The target is bL21, a protein of the large ribosomal subunit, from Planctomycetota. Its site is a patch of beta strands and neighbouring loops.

The target's sequence is: MYAIITDGGKQYKVEEGQQLAIDYRGLKEGESLTFDRVLAVGSGDKVTLGAPMVDGASVSAEVVATTQGKKIDVMKMRRRKNSRIKNGHRALFTTIKISGIKS

The binder is a nanobody, which starts as: ELQLVESGGGLVQAGGSLTVSCAASGFTFSEYVMGWSRQAPGKERELVAMILTIGLALYADTVEGRFTISRDNAKNTLYLQMNSLKPEDTAMYYCVAMDVNDYYRSPKGKAYWGQGTQVTVSG

Predicted structure:
């Protein structure tokens, strides 16, 4: 069973028990999220498509951690005035675990 | 002004193939979830295919494996390739543009429809 959700201008295909990274939210481990903007739900051979939303559908998740993405560029040297001069900049993400899909 | 103009419908024999297309204008095409809906006489509209802004395509069970939705963001054009057509696929086919990002104004999103193109499958 999967769902397609839209959040923050992005679409995600999610399944129960899946972990995924979303944009940083400043939430603590164990906090709950609910996504109520569900575009589609798939279960076995059946697919329910929203027009645009699937009425009554939602996705529940819990925050697992705040994580760092891959370093974006590294070590471009500081000597080039128009290039990055420091190492270690990373985007922050909120890692969540999908706890349930209600359709 | 948002406009969706479908074309490519026609009469086709059962087992045949047909491509319908939708020319879109008046909005940023690449930012919309696009779809194809159909309505047979005496029946309700059925969304048969959806394609996300990231290019992931989804299909209703009734057309899975036979229909292929695609989008060309450079041409602002949506396509539906229909293969192995059956008489039951006879319907008016509508292009659908879905604004799913304006939560503040439309929490459930908003759909815009074209006028449709007729597909008739005989035999």
């Amino acid at each position: 069973m999967y769902a397609i959700i839209t959040d923050g201008g992005k679409q995600y295909k999610v399944e129960e028990g899946q972990q995924l990274a979303i944009d940083y939210r400043g939430l603590k481990e164990g906090e709950s999220l609910t996504f109520d903007r569900v575009l589609a739900v798939g279960s076995g051979d059946k697919v329910t498509l929203g027009a645009p939303m699937v009425d009554g559908a939602s996705v529940s998740a819990e925050v697992v951690a705040t994580t760092q993405g891959k370093k974006i560029d590294v070590m471009k040297m500081r000597r080039r005035k128009n290039s990055r001069i420091k190492n270690g900049h990373r985007a922050l993400f909120t890692t969540i675990k999908i706890s349930g899909i209600k359709s | 002004e948002l406009q969706l103009v479908e074309s490519g419908g026609g009469l086709v024999q059962a087992g045949g193939s047909l491509t319908v297309s939708c020319a879109a204008s008046g909005f940023t095409f690449s930012e919309y979830v696009m779809g194809w809906s159909r309505q047979a006489p005496g029946k309700e509209r059925e969304l048969v295919a959806m394609i996300l802004t990231i290019g992931l395509a989804l299909y209703a069970d009734t057309v899975e494996g036979r229909f292929t939705i695609s989008r060309d963001n450079a041409k602002n054009t949506l396509y539906l390739q229909m293969n192995s057509l059956k008489p039951e696929d006879t319907a008016m086919y509508y292009c659908v543009a879905m604004d799913v990002n304006d939560y503040y104004r439309s929490p459930k999103g908003k759909a815009y429809w074209g006028q449709g193109t007729q597909v008739t499958v005989s035999g």

Numbering runs sequentially along each chain and follows no antibody scheme. The site includes the target's strand residues Y2, I4, Q11, L39 and L49 and its loop residues R37, P52, M53 and D55. All structures and binding outcomes here are computed, and none has experimental support. Each mutant is built from, and compared with, the best design so far, called the reference.

Does binding go up, go down or stay flat with N101S and K108R? In CDR3, N101 grazes the target's T6, G9 and R37, and K108 grazes its P52 and M53. Predicted binding goes up, and this mutant becomes the reference. S101 only brushes target G9, but R108 forms a salt bridge with target D55, hydrogen-bonds to the D36 backbone and rests against M53. Arginine's broad, charged tip probably suits this acidic spot, though neither edit is tested alone.

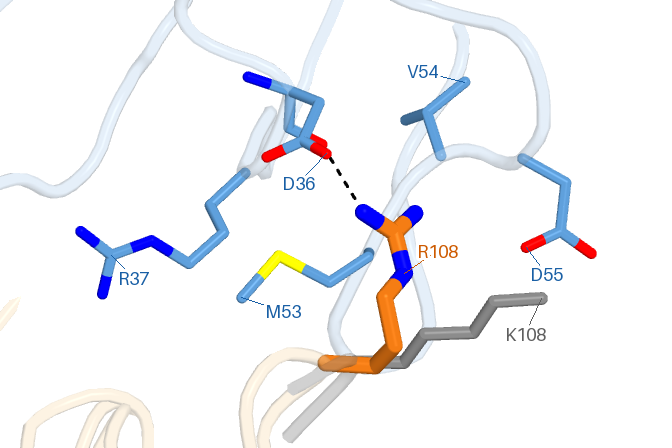
K108R is shown with the old side chain gray, the new one orange, and target D36, M53 and D55 blue. Here and below, any dashes link polar atoms that lie close in one sampled model; the text goes by what most predictions agree on, which may be fewer bonds.

Could L58I, Y59G and V100K boost binding? In CDR2, L58 lies against target Y2, I4 and L49, and Y59 skims V47 and L49; in CDR3, V100 nestles among target T6, L39, P52 and M53. No, predicted binding falls sharply, and no reliable complex emerges. Burying lysine among largely nonpolar neighbours is one plausible cause, and glycine may also loosen CDR2.

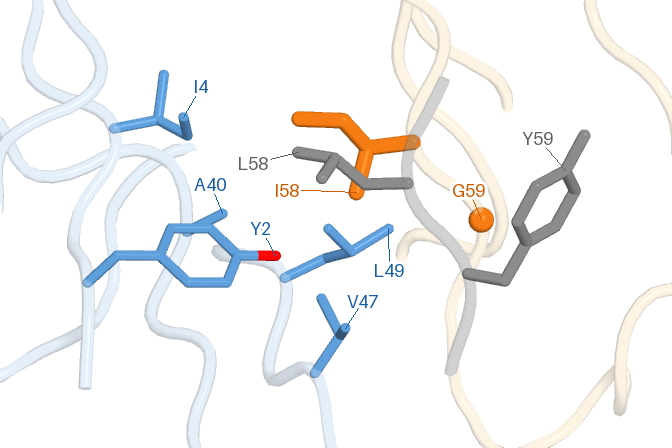
L58I and Y59G are shown beside target Y2, I4, V47 and L49.

With I54N, Y59F and P107M, would binding remain the same? The old residues make only glancing contact: I54 with target Q11, Y59 with V47 and L49, and P107 with R37 and M53. Yes, the prediction is about level, so the reference stays. N54 and F59 remain marginal, and M107 finds no lasting partner. Binder S101 and D102 now engage target R37, perhaps offsetting contacts lost by binder V100 and Y103.

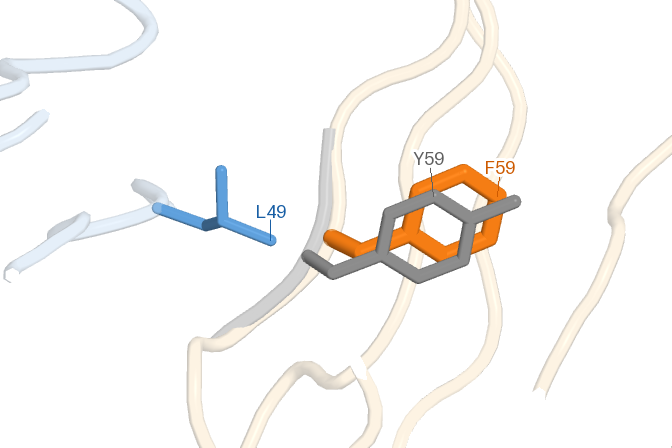
Y59F is shown beside target L49.

What do V33F, I54L and P107I do to binding? V33, in CDR1, brushes target Q11 and L39, while I54 grazes Q11 and P107 grazes R37 and M53. They severely impair predicted binding, leaving no trustworthy pose. Phenylalanine may crowd the interface, but there are no contacts to confirm this.

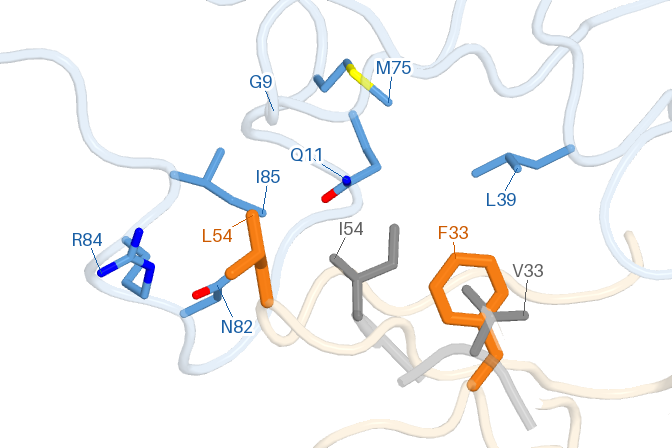
V33F and I54L are shown with target G9, Q11 and L39.

Would you expect L58V and Y103K to loosen the binder's hold? L58 covers target Y2, I4 and L49, and Y103, in CDR3, leans on target R37. Yes, the modelled hold loosens. V58 no longer reaches target Y2, K103 has no steady partner, and binder R108 loses its contacts with target D36 and M53. New bonds from binder S101 and D102 to target R37 apparently cannot make up the loss.

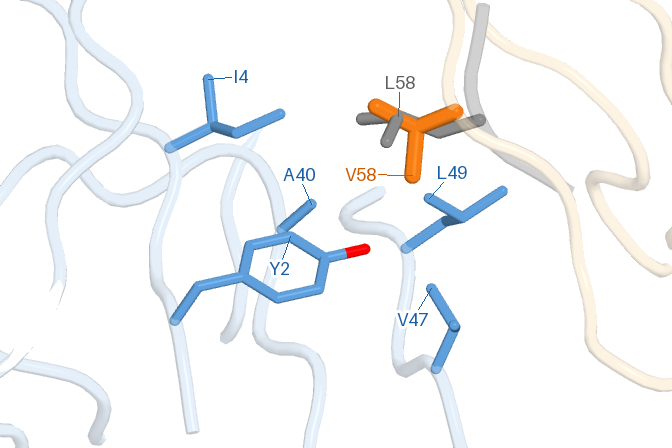
L58V is shown against target Y2, I4 and L49.

Do V33T, M50I and M98L give a stronger binder, a weaker one or no change? V33 skims target Q11 and L39, M50 in CDR2 meets L39 and L49, and M98 in CDR3 meets P52. The prediction is a weaker binder. T33 gains a hydrogen bond to target Q11 and L98 adds A51, but I50 loses L39. Binder T53 also loses its backbone bond to Q11, so the new contacts may come at the expense of better ones.

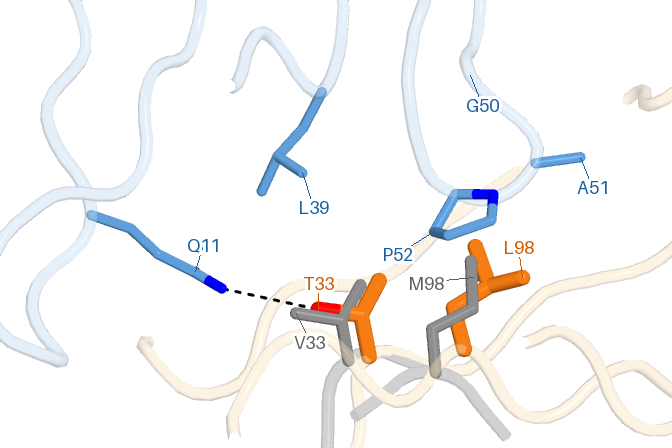
M98L and V33T are shown with target Q11, L39, A51 and P52.

Is binding up, down or flat with T53D, L58K and Y103F? T53, in CDR2, hydrogen-bonds to target Q11, L58 sits on Y2, I4 and L49, and Y103 sits on R37. Computed binding is far down, with no dependable pose. Charged groups give up water reluctantly, so lysine probably suits the oily strand patch poorly, while aspartate may upset the bonds to Q11.

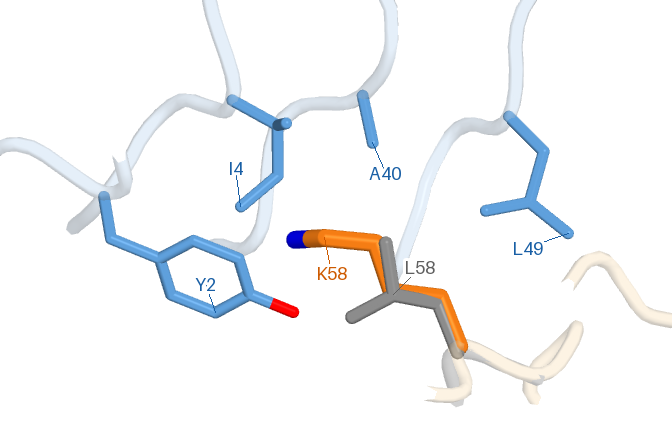
L58K, laid onto the earlier design's pose, is shown with target Y2, I4 and L49.

Could M50E, Y59V and V100I strengthen binding? M50 presses on target L39 and L49, Y59 brushes V47 and L49, and V100 fits among T6, L39, P52 and M53. No, predicted binding drops steeply, and the binder cannot be placed with confidence. Glutamate facing leucines is a likely liability, and isoleucine may overfill valine's space.

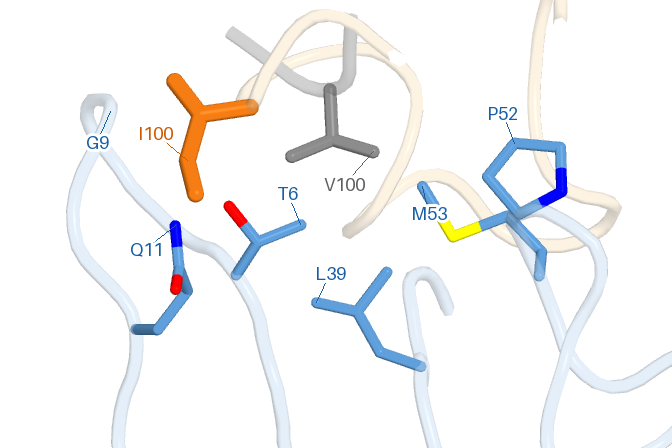
V100I, laid onto the earlier design's pose, is shown among target T6, L39, P52 and M53.

If T53E, L58R and V100I were the only differences, would binding stay the same? T53 bonds to target Q11, L58 covers Y2, I4 and L49, and V100 contacts T6, L39, P52 and M53. No, it is predicted to decrease greatly, again without a credible pose. Charges at binder positions 53 and 58 echo one earlier loss and V100I echoes another, so the cause remains open.

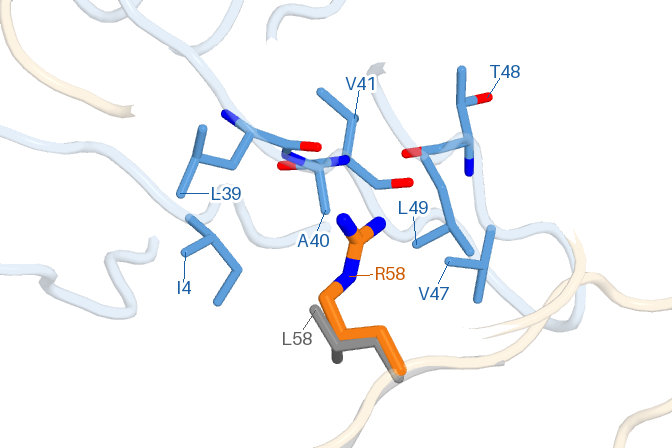
L58R, laid onto the earlier design's pose, is shown near target I4, V47 and L49.

How do L52Y, D102P and S106D affect binding? L52, in CDR2, touches target I4 and Q11, while D102 and S106, in CDR3, have no steady partners. They enhance predicted binding, and all three pass into the reference. Y52 spans target I4 and L39, P102 meets G9, and D106 stays free. Binder T53 and I54 settle against target Q11, although binder L58 leaves I4 and Y103 leaves R37. The aromatic ring may fill the strand surface better and proline may stiffen CDR3, but their shares cannot be separated.

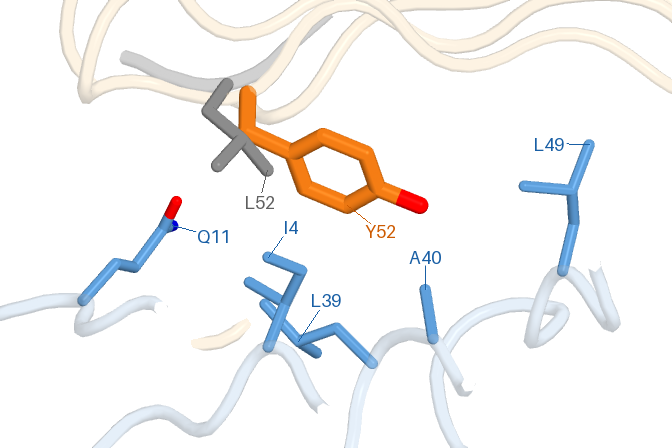
L52Y is shown with target I4, Q11 and L39.

Would R108N and G109Y loosen the hold? R108 engages target D36, M53 and D55, and its neighbour G109 skims P52 and M53. Yes, the predicted hold loosens greatly. Y109 rests on target P52, but N108 makes no lasting contact, binder V100 loses M53, and binder P107 loses its backbone bond to R37. Short, neutral asparagine cannot form the salt bridge, and tyrosine's bulk may displace the loop.

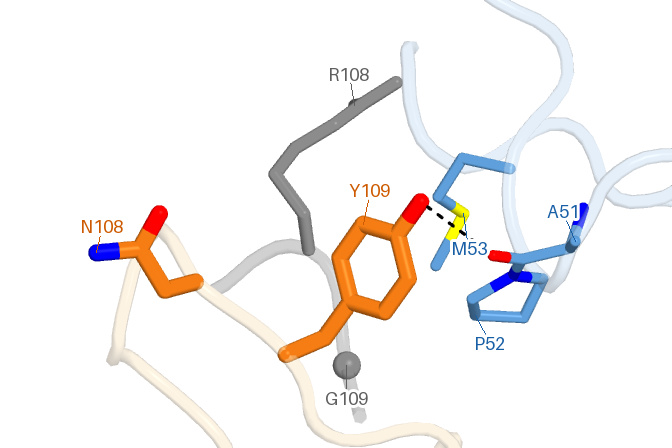
R108N and G109Y are shown with target A51, P52 and M53, the old binder laid onto the new pose.

Where do Y52H, L56I and V100I belong: stronger, weaker or unchanged? Y52 lies on target I4 and L39, and L56, also in CDR2, lies on I4. V100 contacts target T6, L39, P52 and M53 and makes a backbone bond to R37. The mutant is predicted to be much weaker, with no reliable pose. The recurrence of V100I in such losses suggests a tight space, though the more polar histidine could also contribute.

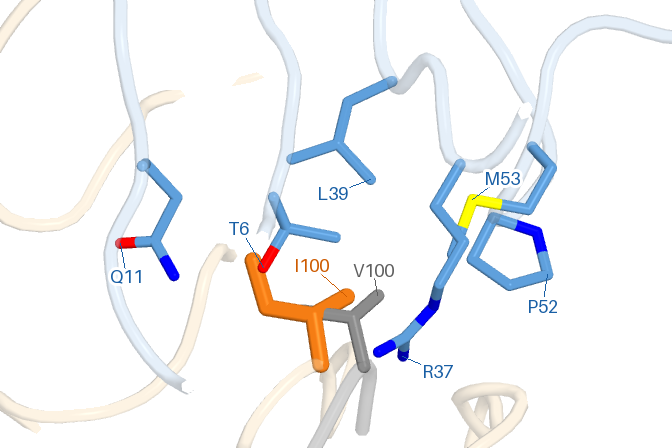
V100I is shown among target T6, R37, L39, P52 and M53.

Do A57G, Y104S and K110R send binding up, send it down or leave it flat? A57 in CDR2 and Y104 in CDR3 have no steady target contact, and K110, also in CDR3, just reaches target P52. Predicted binding goes up, and this mutant becomes the reference. The new residues touch no more than the old, and binder V100 loses target T6, so the contacts do not explain the gain.

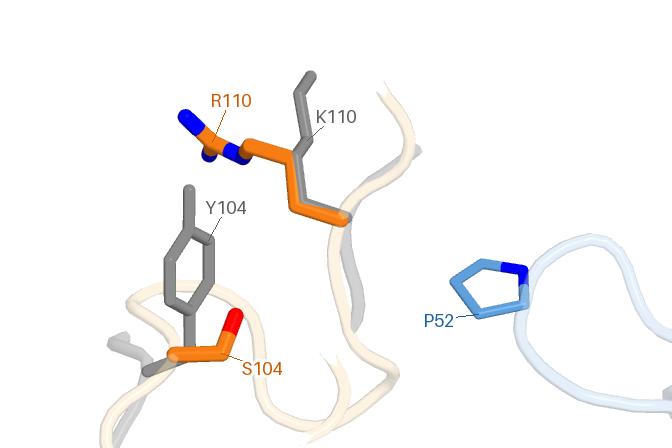
K110R and Y104S are shown with target P52.

Could L56I, L58I and Y59F boost binding? L56 rests on target I4, L58 now covers Y2, V47 and L49, and Y59 grazes V47 and L49. No, predicted binding stays about level, and the reference is kept. I56 shifts to target K13, I58 covers Y2, I4 and L49, and F59 remains peripheral. The strands seem to accept these similar hydrophobic shapes, which points to Y59G or V100K in the earlier loss involving L58I.

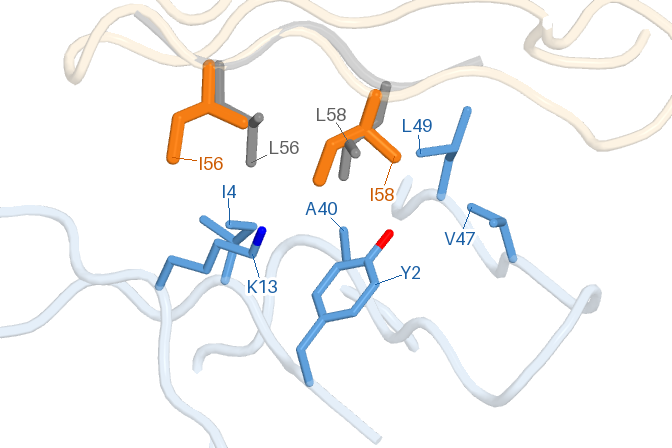
L58I and L56I are shown with target Y2, I4, K13 and L49.

Would binding remain the same with V33W, P107Y and R108V? V33 brushes target Q11 and L39, P107 makes a backbone bond to R37, and R108 holds M53 and D55. No, it is predicted to fall sharply, and no convincing complex forms. Valine cannot pair with target D55, and the large rings may not fit.

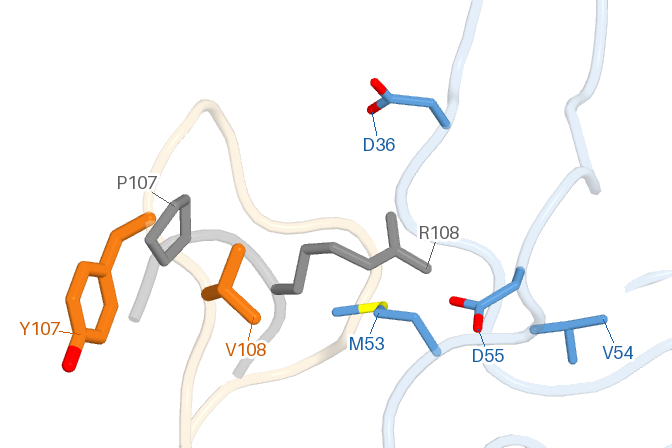
R108V and P107Y, laid onto the earlier design's pose, are shown near target D36, M53 and D55.

What happens to binding with I54D, S101Y and P102V? I54 leans on target Q11, S101 skims R37, and P102 sits against G9. Predicted binding is badly impaired, and the pose is uncertain. Added charge, added bulk or the loss of proline's rigidity could each be responsible.

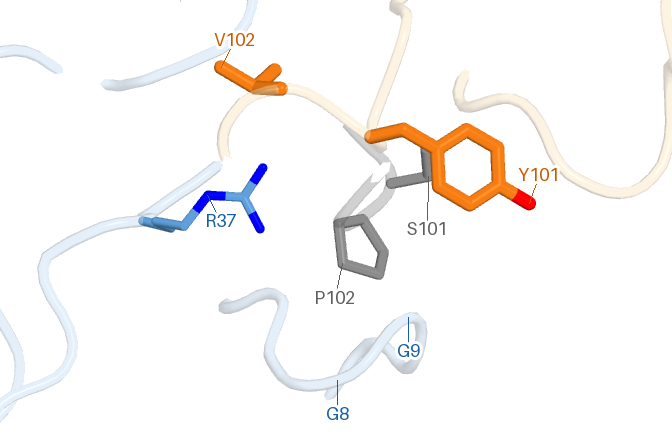
P102V and S101Y, laid onto the earlier design's pose, are shown with target G8, G9 and R37.

Would you expect S101Q and R108M to weaken the grip? S101 lightly touches target R37, while R108 lies along M53 and pairs with D55. Yes, the modelled grip weakens. Q101 only grazes target G9 and R37, and M108 keeps the M53 contact without the salt bridge. This suggests that arginine's charge matters as well as its length.

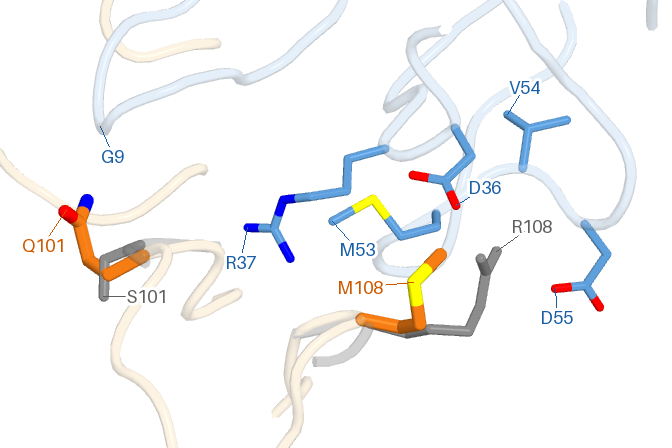
R108M and S101Q are shown with target G9, R37, M53 and D55.

Is the binder stronger, weaker or unchanged with Y52L, I54D and L58F? Y52 covers target I4 and L39, I54 meets Q11, and L58 meets Y2, V47 and L49. It is predicted to be far weaker. L52 trades target L39 for Q11, D54 has no lasting contact, and F58 gains I4 but gives up V47 and L49. Binder L47, T53 and L56 lose packing too, suggesting a poorer fit across CDR2 and the adjoining framework.

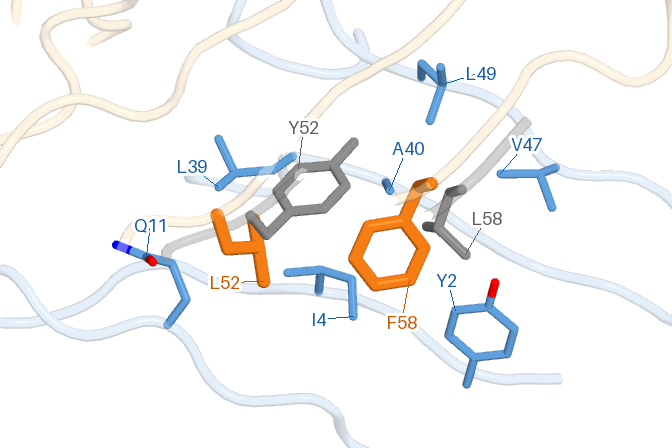
L58F and Y52L are shown with target Y2, I4, Q11, L39 and L49.

The best design overall carries L52Y, A57G, N101S, D102P, Y104S, S106D, K108R and K110R. It is predicted to bind far better than the start, and its interface is modelled with confidence.

Its sequence is: ELQLVESGGGLVQAGGSLTVSCAASGFTFSEYVMGWSRQAPGKERELVAMIYTIGLGLYADTVEGRFTISRDNAKNTLYLQMNSLKPEDTAMYYCVAMDVSPYSRDPRGRAYWGQGTQVTVSG

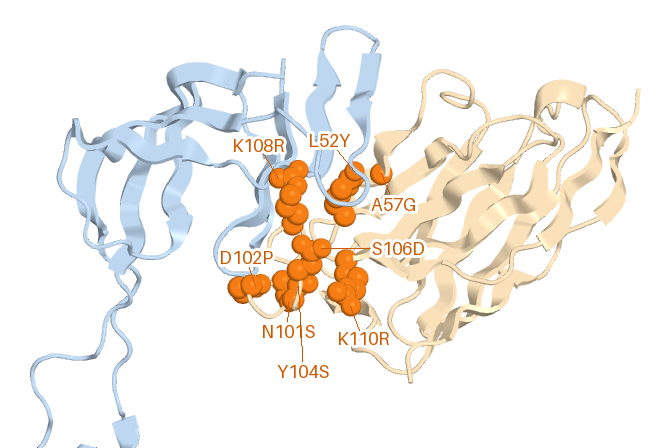
The final complex is shown with the target pale blue, the binder pale orange, and side chains that differ from the start as orange spheres.

The predictions favor a binder that covers this target's strands with uncharged, largely hydrophobic side chains. Binder L47 and M50 meet target L49, Y52 spans target I4 and L39, and leucine or isoleucine at binder position 58 reaches both target Y2 and L49. Binder T53 supplies hydrogen bonds to target Q11, with I54 packed alongside.

In CDR3, they favor M98 against target A51 and P52, a compact valine at 100 among target L39, P52 and M53, proline at 102 beside target G9, and arginine at 108 paired with target D55. Binder V100 and P107 add backbone bonds to target R37.

They disfavor mutants that put charge at binder positions 50, 53, 54 or 58, place large rings at 33, enlarge V100 or replace R108. Because the edits always come in groups, each of these preferences is an inference, best supported where different mutants agree.